# Mutations in a nanobody designed against a putative acyl carrier protein

The target was a putative acyl carrier protein from Mycobacteriales: METLSPQFDARIRSVLDKLGKMPVAASDIDSASDLYDSGLTSHSSVNVMIGLEDEFDIEFPDSMLQKSTFASIDAISAAVSQLAG

The starting binder was a nanobody (VHH), numbered sequentially along its chain: EVQLVESGGGLVQPGGSLRLSCAASRFDIEFSWMYWVRQAPGKGLEWVSEIEPYNGDTKYPDSVKGRFTISRDNAKNTLYLQMNSLRPEDTAVYYCAALIIVYIGGREDWNIYRGQGTLVTVSS

The predicted pose of the binder on its target:
């Protein structure tokens, strides 16, 4: 288990399923796998970002508003863990 | 450095209208996805509008559809949100956001920029 919190992993995957518009289910994506290779786009990443902020009641700082932050479930989990606390 | 500055927030009665502005600098809003998002007190962020680069096609969630209109003035590099038929549940800090895509060595990269927000309070 490479995630920082099991509860974050499931919630992150739910947001990705709702908003990521990827051709594969988030449950089929390894947490370390590159989400852009799985079909995440720049535009859908904005929707995912907003969905994550809503789901976790957080606000991503300017320094995290970049492509790498949303590159994998592990990356998202790390960012959310840092902000949720 | 990219900046987005929102203005036009304030206190308005239910049923009233406001127009928000977002002045953008250091990039052209015509060529970026532009968004309005809001955060009601004690709540998470909610997407409320977007406008597509170039063609200017717009989208809204059901919660604001028919009441809110996003638009842009490319010559002034300014994004607008016209809010009509305001309700108390529209009370929130409203943020302007931009997705700016660049190509570095032929590879796509991108950043999201978000302004400081402007407070809209809908109360009698």

The site on the target was mostly helical, comprising Y36, S42, H43, S45, V46, N47, M49, I50, E53, D54, K67 and F70, with E59, F60, L65 and Q66 supplied by loops. All structures and outcomes described here were computed rather than measured, and real binding may differ.

In the starting design, binder W33 and Y35 (CDR1) and E50 (CDR2) gathered around target H43. From CDR3, L99, I101 and W110 met target S42, while E108, W110 and I112 engaged the target stretch from L65 to K67. In the framework, V37 and W47 rested on target I50, L45 lay against target E53, and R114 formed a salt bridge with that glutamate. Each candidate was made from, and compared with, the best design at that point, termed the baseline.

## Y35->V and E50->V

The first candidate combined Y35->V with E50->V, and its predicted affinity fell sharply. Binder Y35 had lain against target H43 and V46, while binder E50 had hydrogen-bonded to H43. Valine is short and has no polar side-chain group, so it probably could replace neither interaction. No reliable complex emerged, and this candidate alone could not apportion the loss.

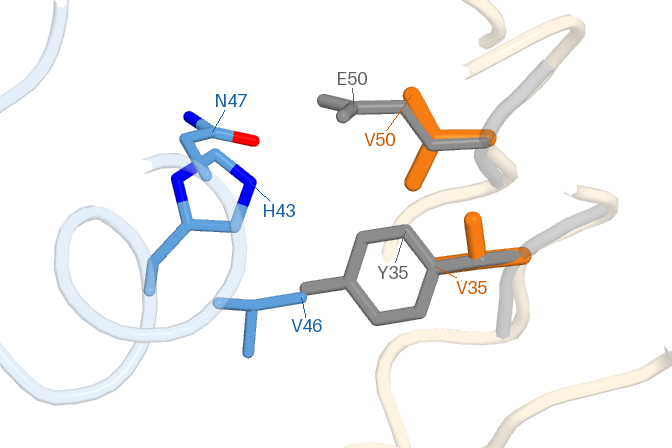
Y35->V and E50->V are overlaid on the earlier design's pose, with old side chains in gray, new ones in orange, and target H43, V46 and N47 in blue. Only one of the repeated predictions is pictured each time, with dashes for its possible hydrogen bonds; the discussion ignores those that don't recur across predictions.

## W110->Q

W110->Q was predicted to render the binder far less potent at binding than the baseline. The tryptophan had spread across target Y36, S42, S45, Q66 and K67. Glutamine offers a narrow, flexible, polar chain in place of that broad ring system, which may explain why the binder could no longer be placed with confidence.

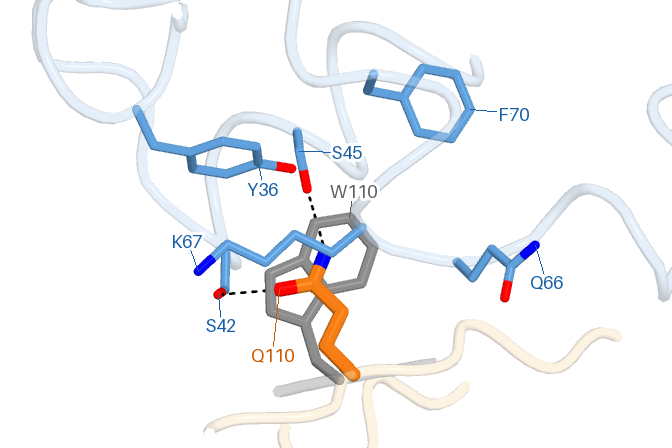
W110->Q is shown among target Y36, S42, S45, Q66, K67 and F70.

## I29->V and W110->F

With I29->V and W110->F engineered into the binder, the target was expected to find it a tighter partner. Binder position 29, in CDR1, made no consistent target contact before or after. F110 gave up target Q66 but stayed against Y36, S42, S45 and K67, and gained a main-chain hydrogen bond with K67. The smaller ring may have let the backbones settle together, although neither mutation was tested alone. Both entered the baseline.

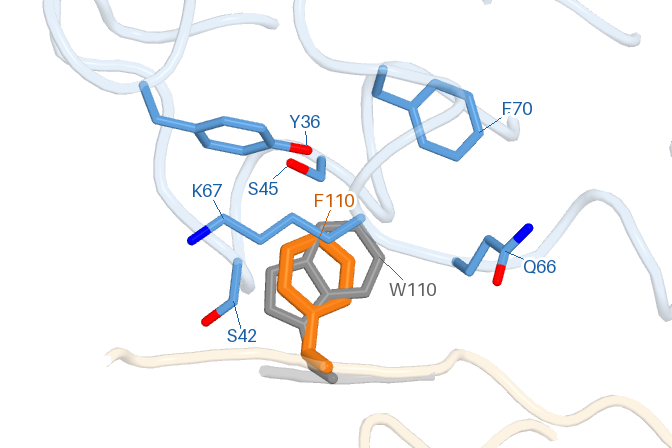
W110->F is shown among target Y36, S42, S45, Q66, K67 and F70.

## Y35->N and E108->R

For the variant carrying Y35->N and E108->R, the modelled interface bound far worse. The first mutation removed the ring beside target H43 and V46. The second put a positive charge on a residue that had shared a backbone hydrogen bond with target K67, itself positive. Lost packing and repulsion were both plausible, but the new pose was too uncertain to distinguish them.

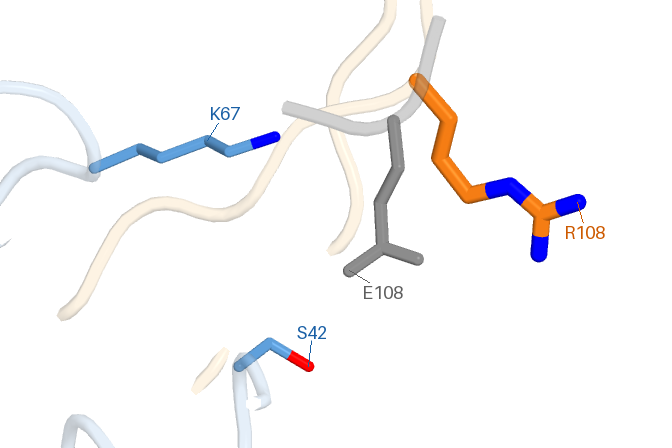
E108->R is shown beside target S42 and K67.

## I101->V

With I101->V, the binder was predicted to hold the target more firmly. The CDR3 isoleucine had pressed against target S42, whereas valine, one carbon smaller, only grazed it. This reduced contact did not by itself explain the gain. V101 was carried forward in the baseline.

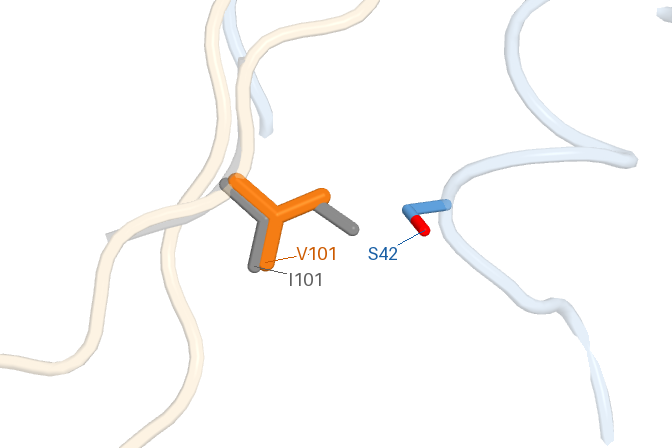
I101->V is shown next to target S42.

## L99->N

The next candidate introduced L99->N, and computed affinity worsened. In the baseline, this CDR3 leucine touched target S42, H43 and V46. Asparagine stayed against S42 and V46 and hydrogen-bonded to both the backbone and side chain of S42, but lost H43. The new bonds apparently did not repay the lost nonpolar packing and the cost of stripping water from an amide.

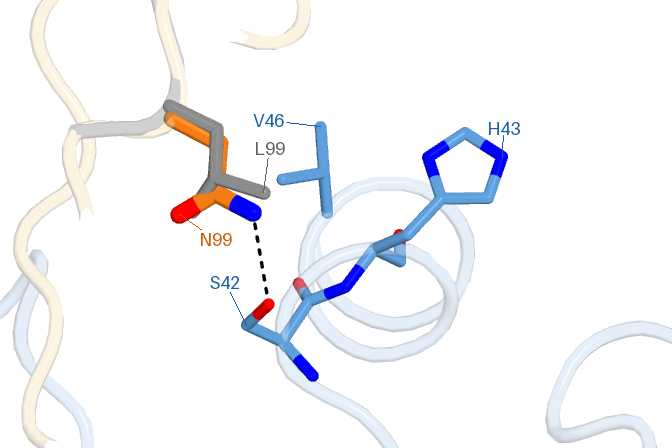
L99->N is shown with target S42, H43 and V46.

## W33->L

Relative to the baseline, W33->L was expected to make the nanobody a much weaker binder. The CDR1 tryptophan had rested on target H43, and with leucine no dependable binding mode was found. Leucine is hydrophobic but lacks a broad, flat face, suggesting that nonpolar character alone was insufficient beside this histidine.

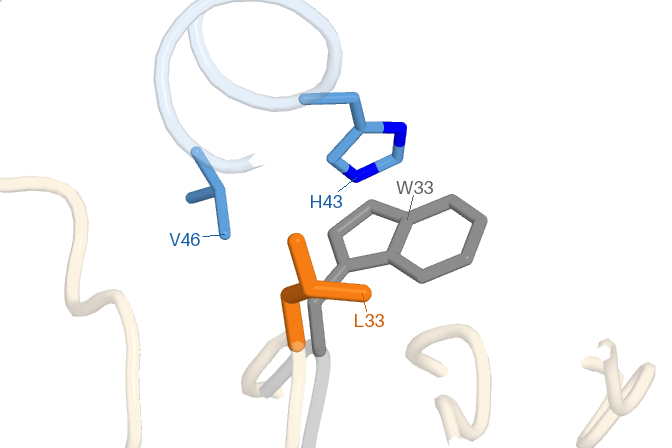
W33->L is shown near target H43 and V46.

## Y35->N

When Y35->N was introduced alone, the binder became a far looser partner in the prediction. The tyrosine's contacts with target H43 and V46 gave way to an ill-defined complex, probably because a short amide could not cover both residues. Asparagine here was therefore damaging even without E108->R, whose own effect remained unknown.

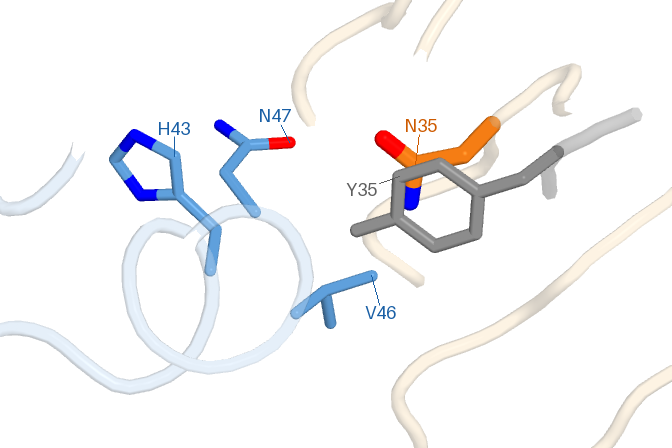
Y35->N is shown facing target H43, V46 and N47.

## E50->N

For the E50->N variant, the interface was computed to bind better. The CDR2 glutamate had hydrogen-bonded to target H43, whereas asparagine only brushed it. In the resulting design, however, binder Y35 formed a hydrogen bond to H43 while retaining its packing. A shorter, neutral neighbour may have freed the histidine to pair with the tyrosine and avoided partial burial of a charge. N50 joined the baseline.

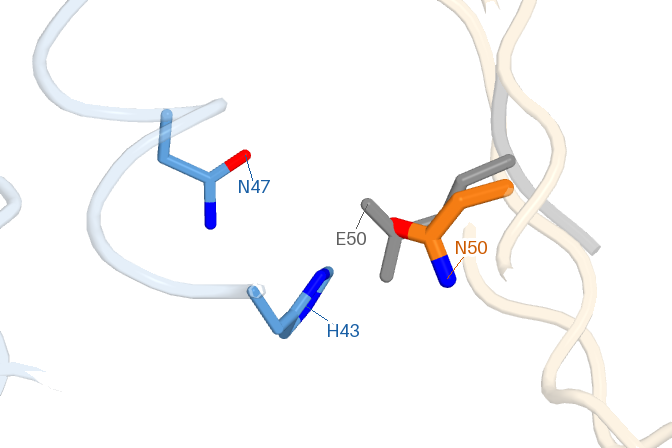
E50->N is shown beside target H43 and N47.

## W33->S

With W33->S, the modelled binder held the target much less firmly. Serine kept no lasting contact with the target, where tryptophan had lain on H43, and binder L99 lost its contact with H43 as well. The large ring thus seemed to help position the histidine against other parts of the binder.

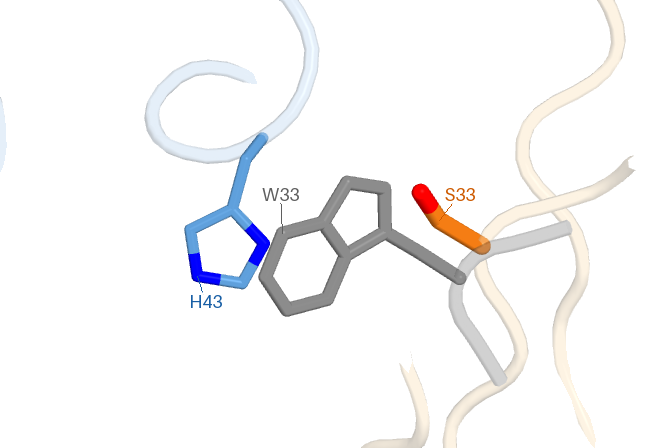
W33->S is shown with target H43.

## Y35->D

Y35->D brought a steep drop in predicted affinity. The baseline tyrosine both hydrogen-bonded to target H43 and lay against H43 and V46, while the aspartate variant had no trustworthy pose. Aspartate can accept hydrogen bonds, but it has much less reach and would bring a charge toward the nonpolar target V46.

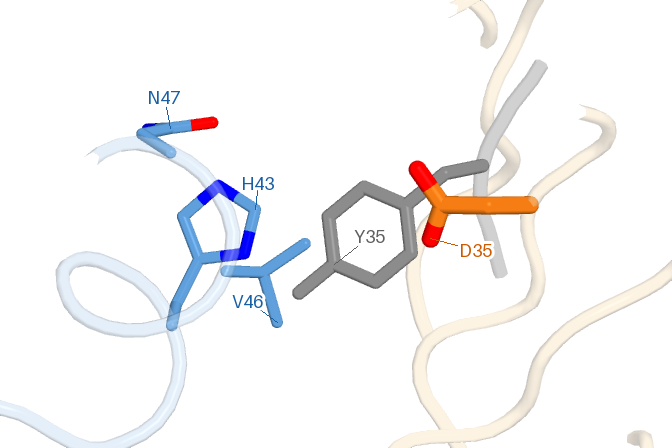
Y35->D is shown near target H43, V46 and N47.

## F110->Q

F110->Q left the binder, by computation, far less able to bind than the baseline. Phenylalanine had fitted against target Y36, S42, S45 and K67, with a main-chain hydrogen bond to K67. Glutamine has the same backbone groups, yet again produced no convincing complex, suggesting that the backbone pairing needed support from the ring.

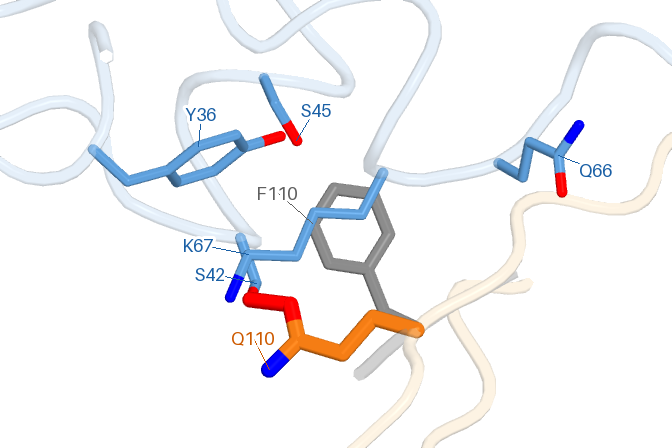
F110->Q is shown among target Y36, S42, S45, Q66 and K67.

## Y35->V

With Y35->V built in alone, the target was predicted to find the binder a much looser partner. The pose became uncertain without the tyrosine that had spanned target H43 and V46. Valine might suit V46 chemically, but it lacks both the length and the hydroxyl that had engaged H43. This mutation could therefore have sufficed for the first candidate's loss.

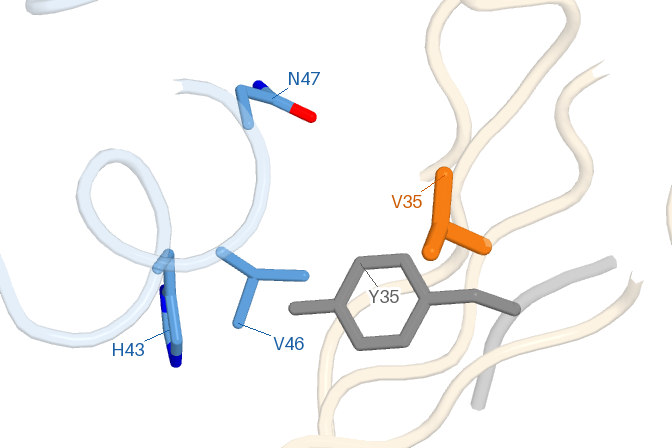
Y35->V is shown facing target H43, V46 and N47.

## F110->T and N111->T

For the variant combining F110->T and N111->T, predicted binding was far worse. Binder F110 had sat against target Y36, S42, S45 and K67, whereas binder N111 had only skimmed target L65 and Q66. The variant could not be positioned reliably. Loss of the ring was the likelier cause, although a contribution from N111->T could not be excluded.

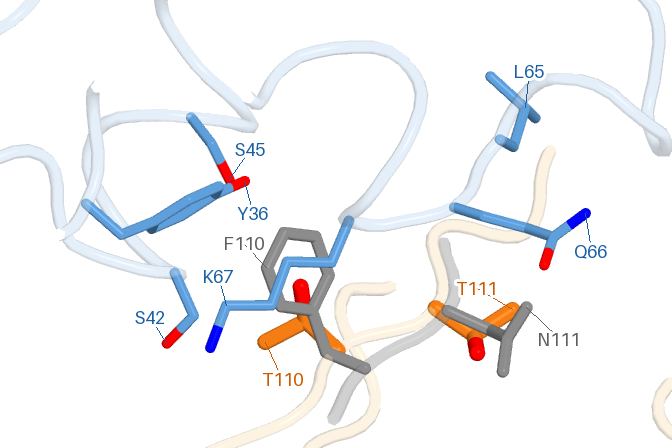
F110->T and N111->T are shown with target Y36, S42, S45, L65, Q66 and K67.

## F110->D

With F110->D, the binder was expected to grip the target far less firmly. Aspartate might in principle pair with target K67, but no settled complex appeared. The surface formed by that lysine and target Y36, S42 and S45 seemed better served by an aromatic face than by a small, strongly hydrated carboxylate.

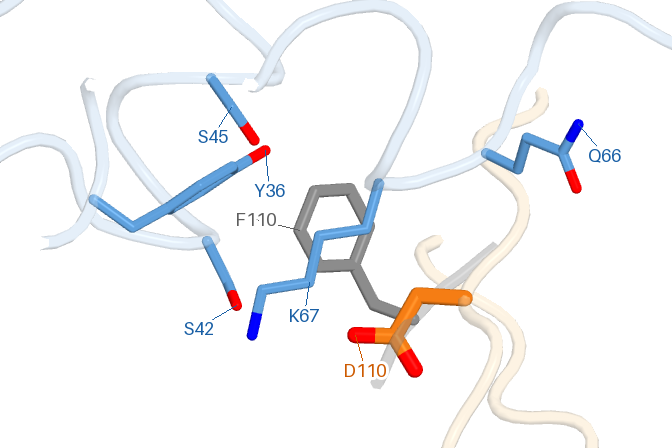
F110->D is shown among target Y36, S42, S45, Q66 and K67.

## W33->I

The candidate bearing W33->I showed greatly reduced computed affinity. As with leucine, replacing the ring that lay on target H43 left the binding mode unresolved. A branched aliphatic chain presumably could not reproduce the broad contact between indole and imidazole.

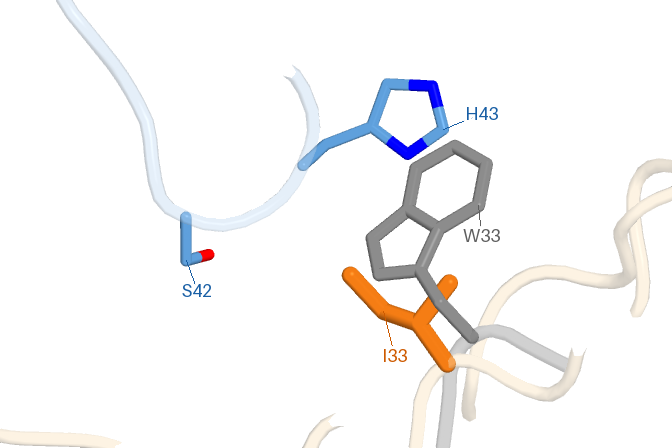
W33->I is shown near target S42 and H43.

## W33->Y and N50->E

Together, W33->Y and N50->E were predicted to make binding much weaker than in the baseline. Binder Y33 still lay against target H43, and the restored E50 both touched and hydrogen-bonded to it, but binder Y35 lost its hydrogen bond and packing with H43. Glutamate may have competed with Y35 for the histidine. Because N50->E reversed an earlier gain and W33->Y was not tested alone, the cost of the smaller ring remained uncertain.

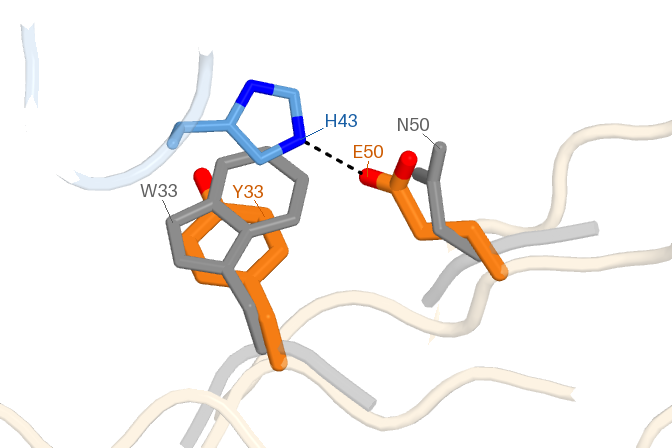
W33->Y and N50->E are shown around target H43.

## W33->T

Once W33->T was introduced, the modelled binder was a far looser partner for the target. Threonine made only glancing contact with target H43, where tryptophan had packed against it. As with serine, a small hydroxyl-bearing side chain appeared unable to fill the space beside the histidine.

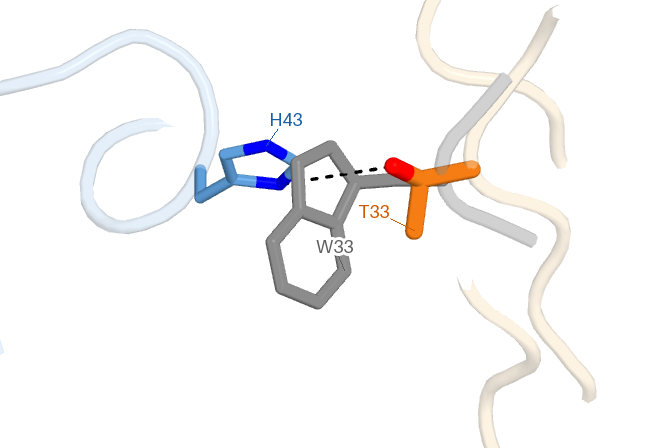
W33->T is shown beside target H43.

## L99->Y

For the L99->Y variant, the interface was predicted to bind far worse. Leucine had nestled against target S42, H43 and V46, and tyrosine yielded no credible arrangement of the two proteins. Its long, rigid ring may have been too bulky for this central position, although no dependable contacts were available to confirm crowding.

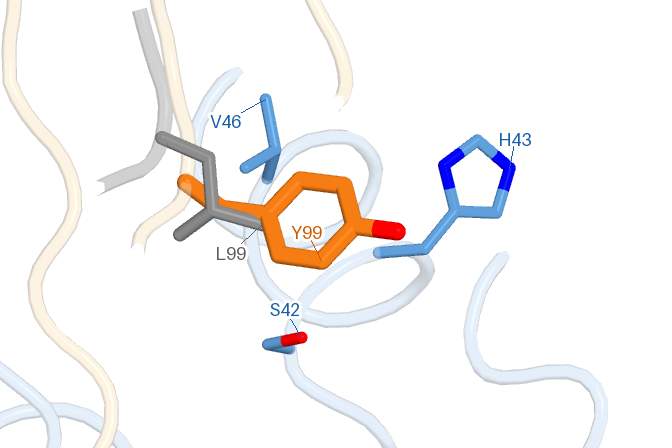
L99->Y is shown with target S42, H43 and V46.

## The design carrying I29->V, E50->N, I101->V and W110->F

The best design overall retained these four mutations: EVQLVESGGGLVQPGGSLRLSCAASRFDVEFSWMYWVRQAPGKGLEWVSNIEPYNGDTKYPDSVKGRFTISRDNAKNTLYLQMNSLRPEDTAVYYCAALIVVYIGGREDFNIYRGQGTLVTVSS

It was predicted to bind far better than the starting nanobody, and its interface was modelled with confidence.

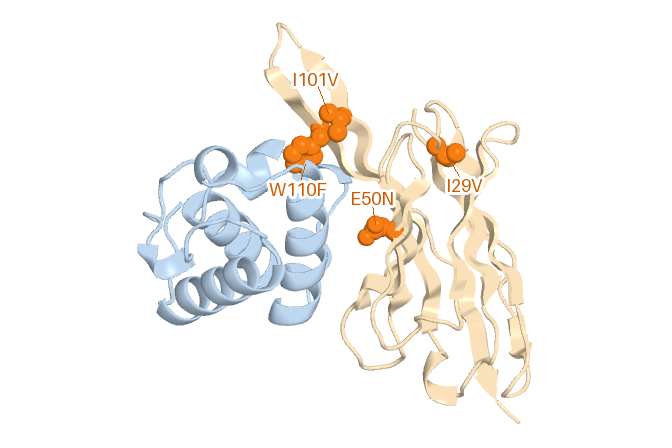
The whole final complex is shown with the target in pale blue, the binder in pale orange and the side chains that differ from the start as orange spheres.

The predictions favored aromatic side chains at three binder positions: tryptophan at 33 against target H43, tyrosine at 35 spanning target H43 and V46, and phenylalanine at 110 against target Y36, S42, S45 and K67. Tryptophan also supported a complex at 110, and phenylalanine's advantage was seen only alongside I29->V. Around these rings, the preferred binder residues were a medium-sized, nonpolar leucine at 99, a compact valine at 101 and a neutral asparagine at 50, with the hydrogen bond to target H43 left to binder Y35.

Other contacts persisted without being tested individually. Binder I112 lay against target V46 and M49 and paired with the backbone of target L65, while binder E108 kept its backbone hydrogen bond with target K67. In the framework, V37 met target I50, L45 met target E53, and R114 engaged both E53 and the backbone of target F60.

The predictions argued against replacing the rings at binder positions 33, 35 and 110 with the aliphatic, polar or charged side chains tried there, and against either an amide or a bulky tyrosine at 99. At this site they favored well-fitted packing around target S42, H43 and V46 over hydrogen bonds gained at its expense.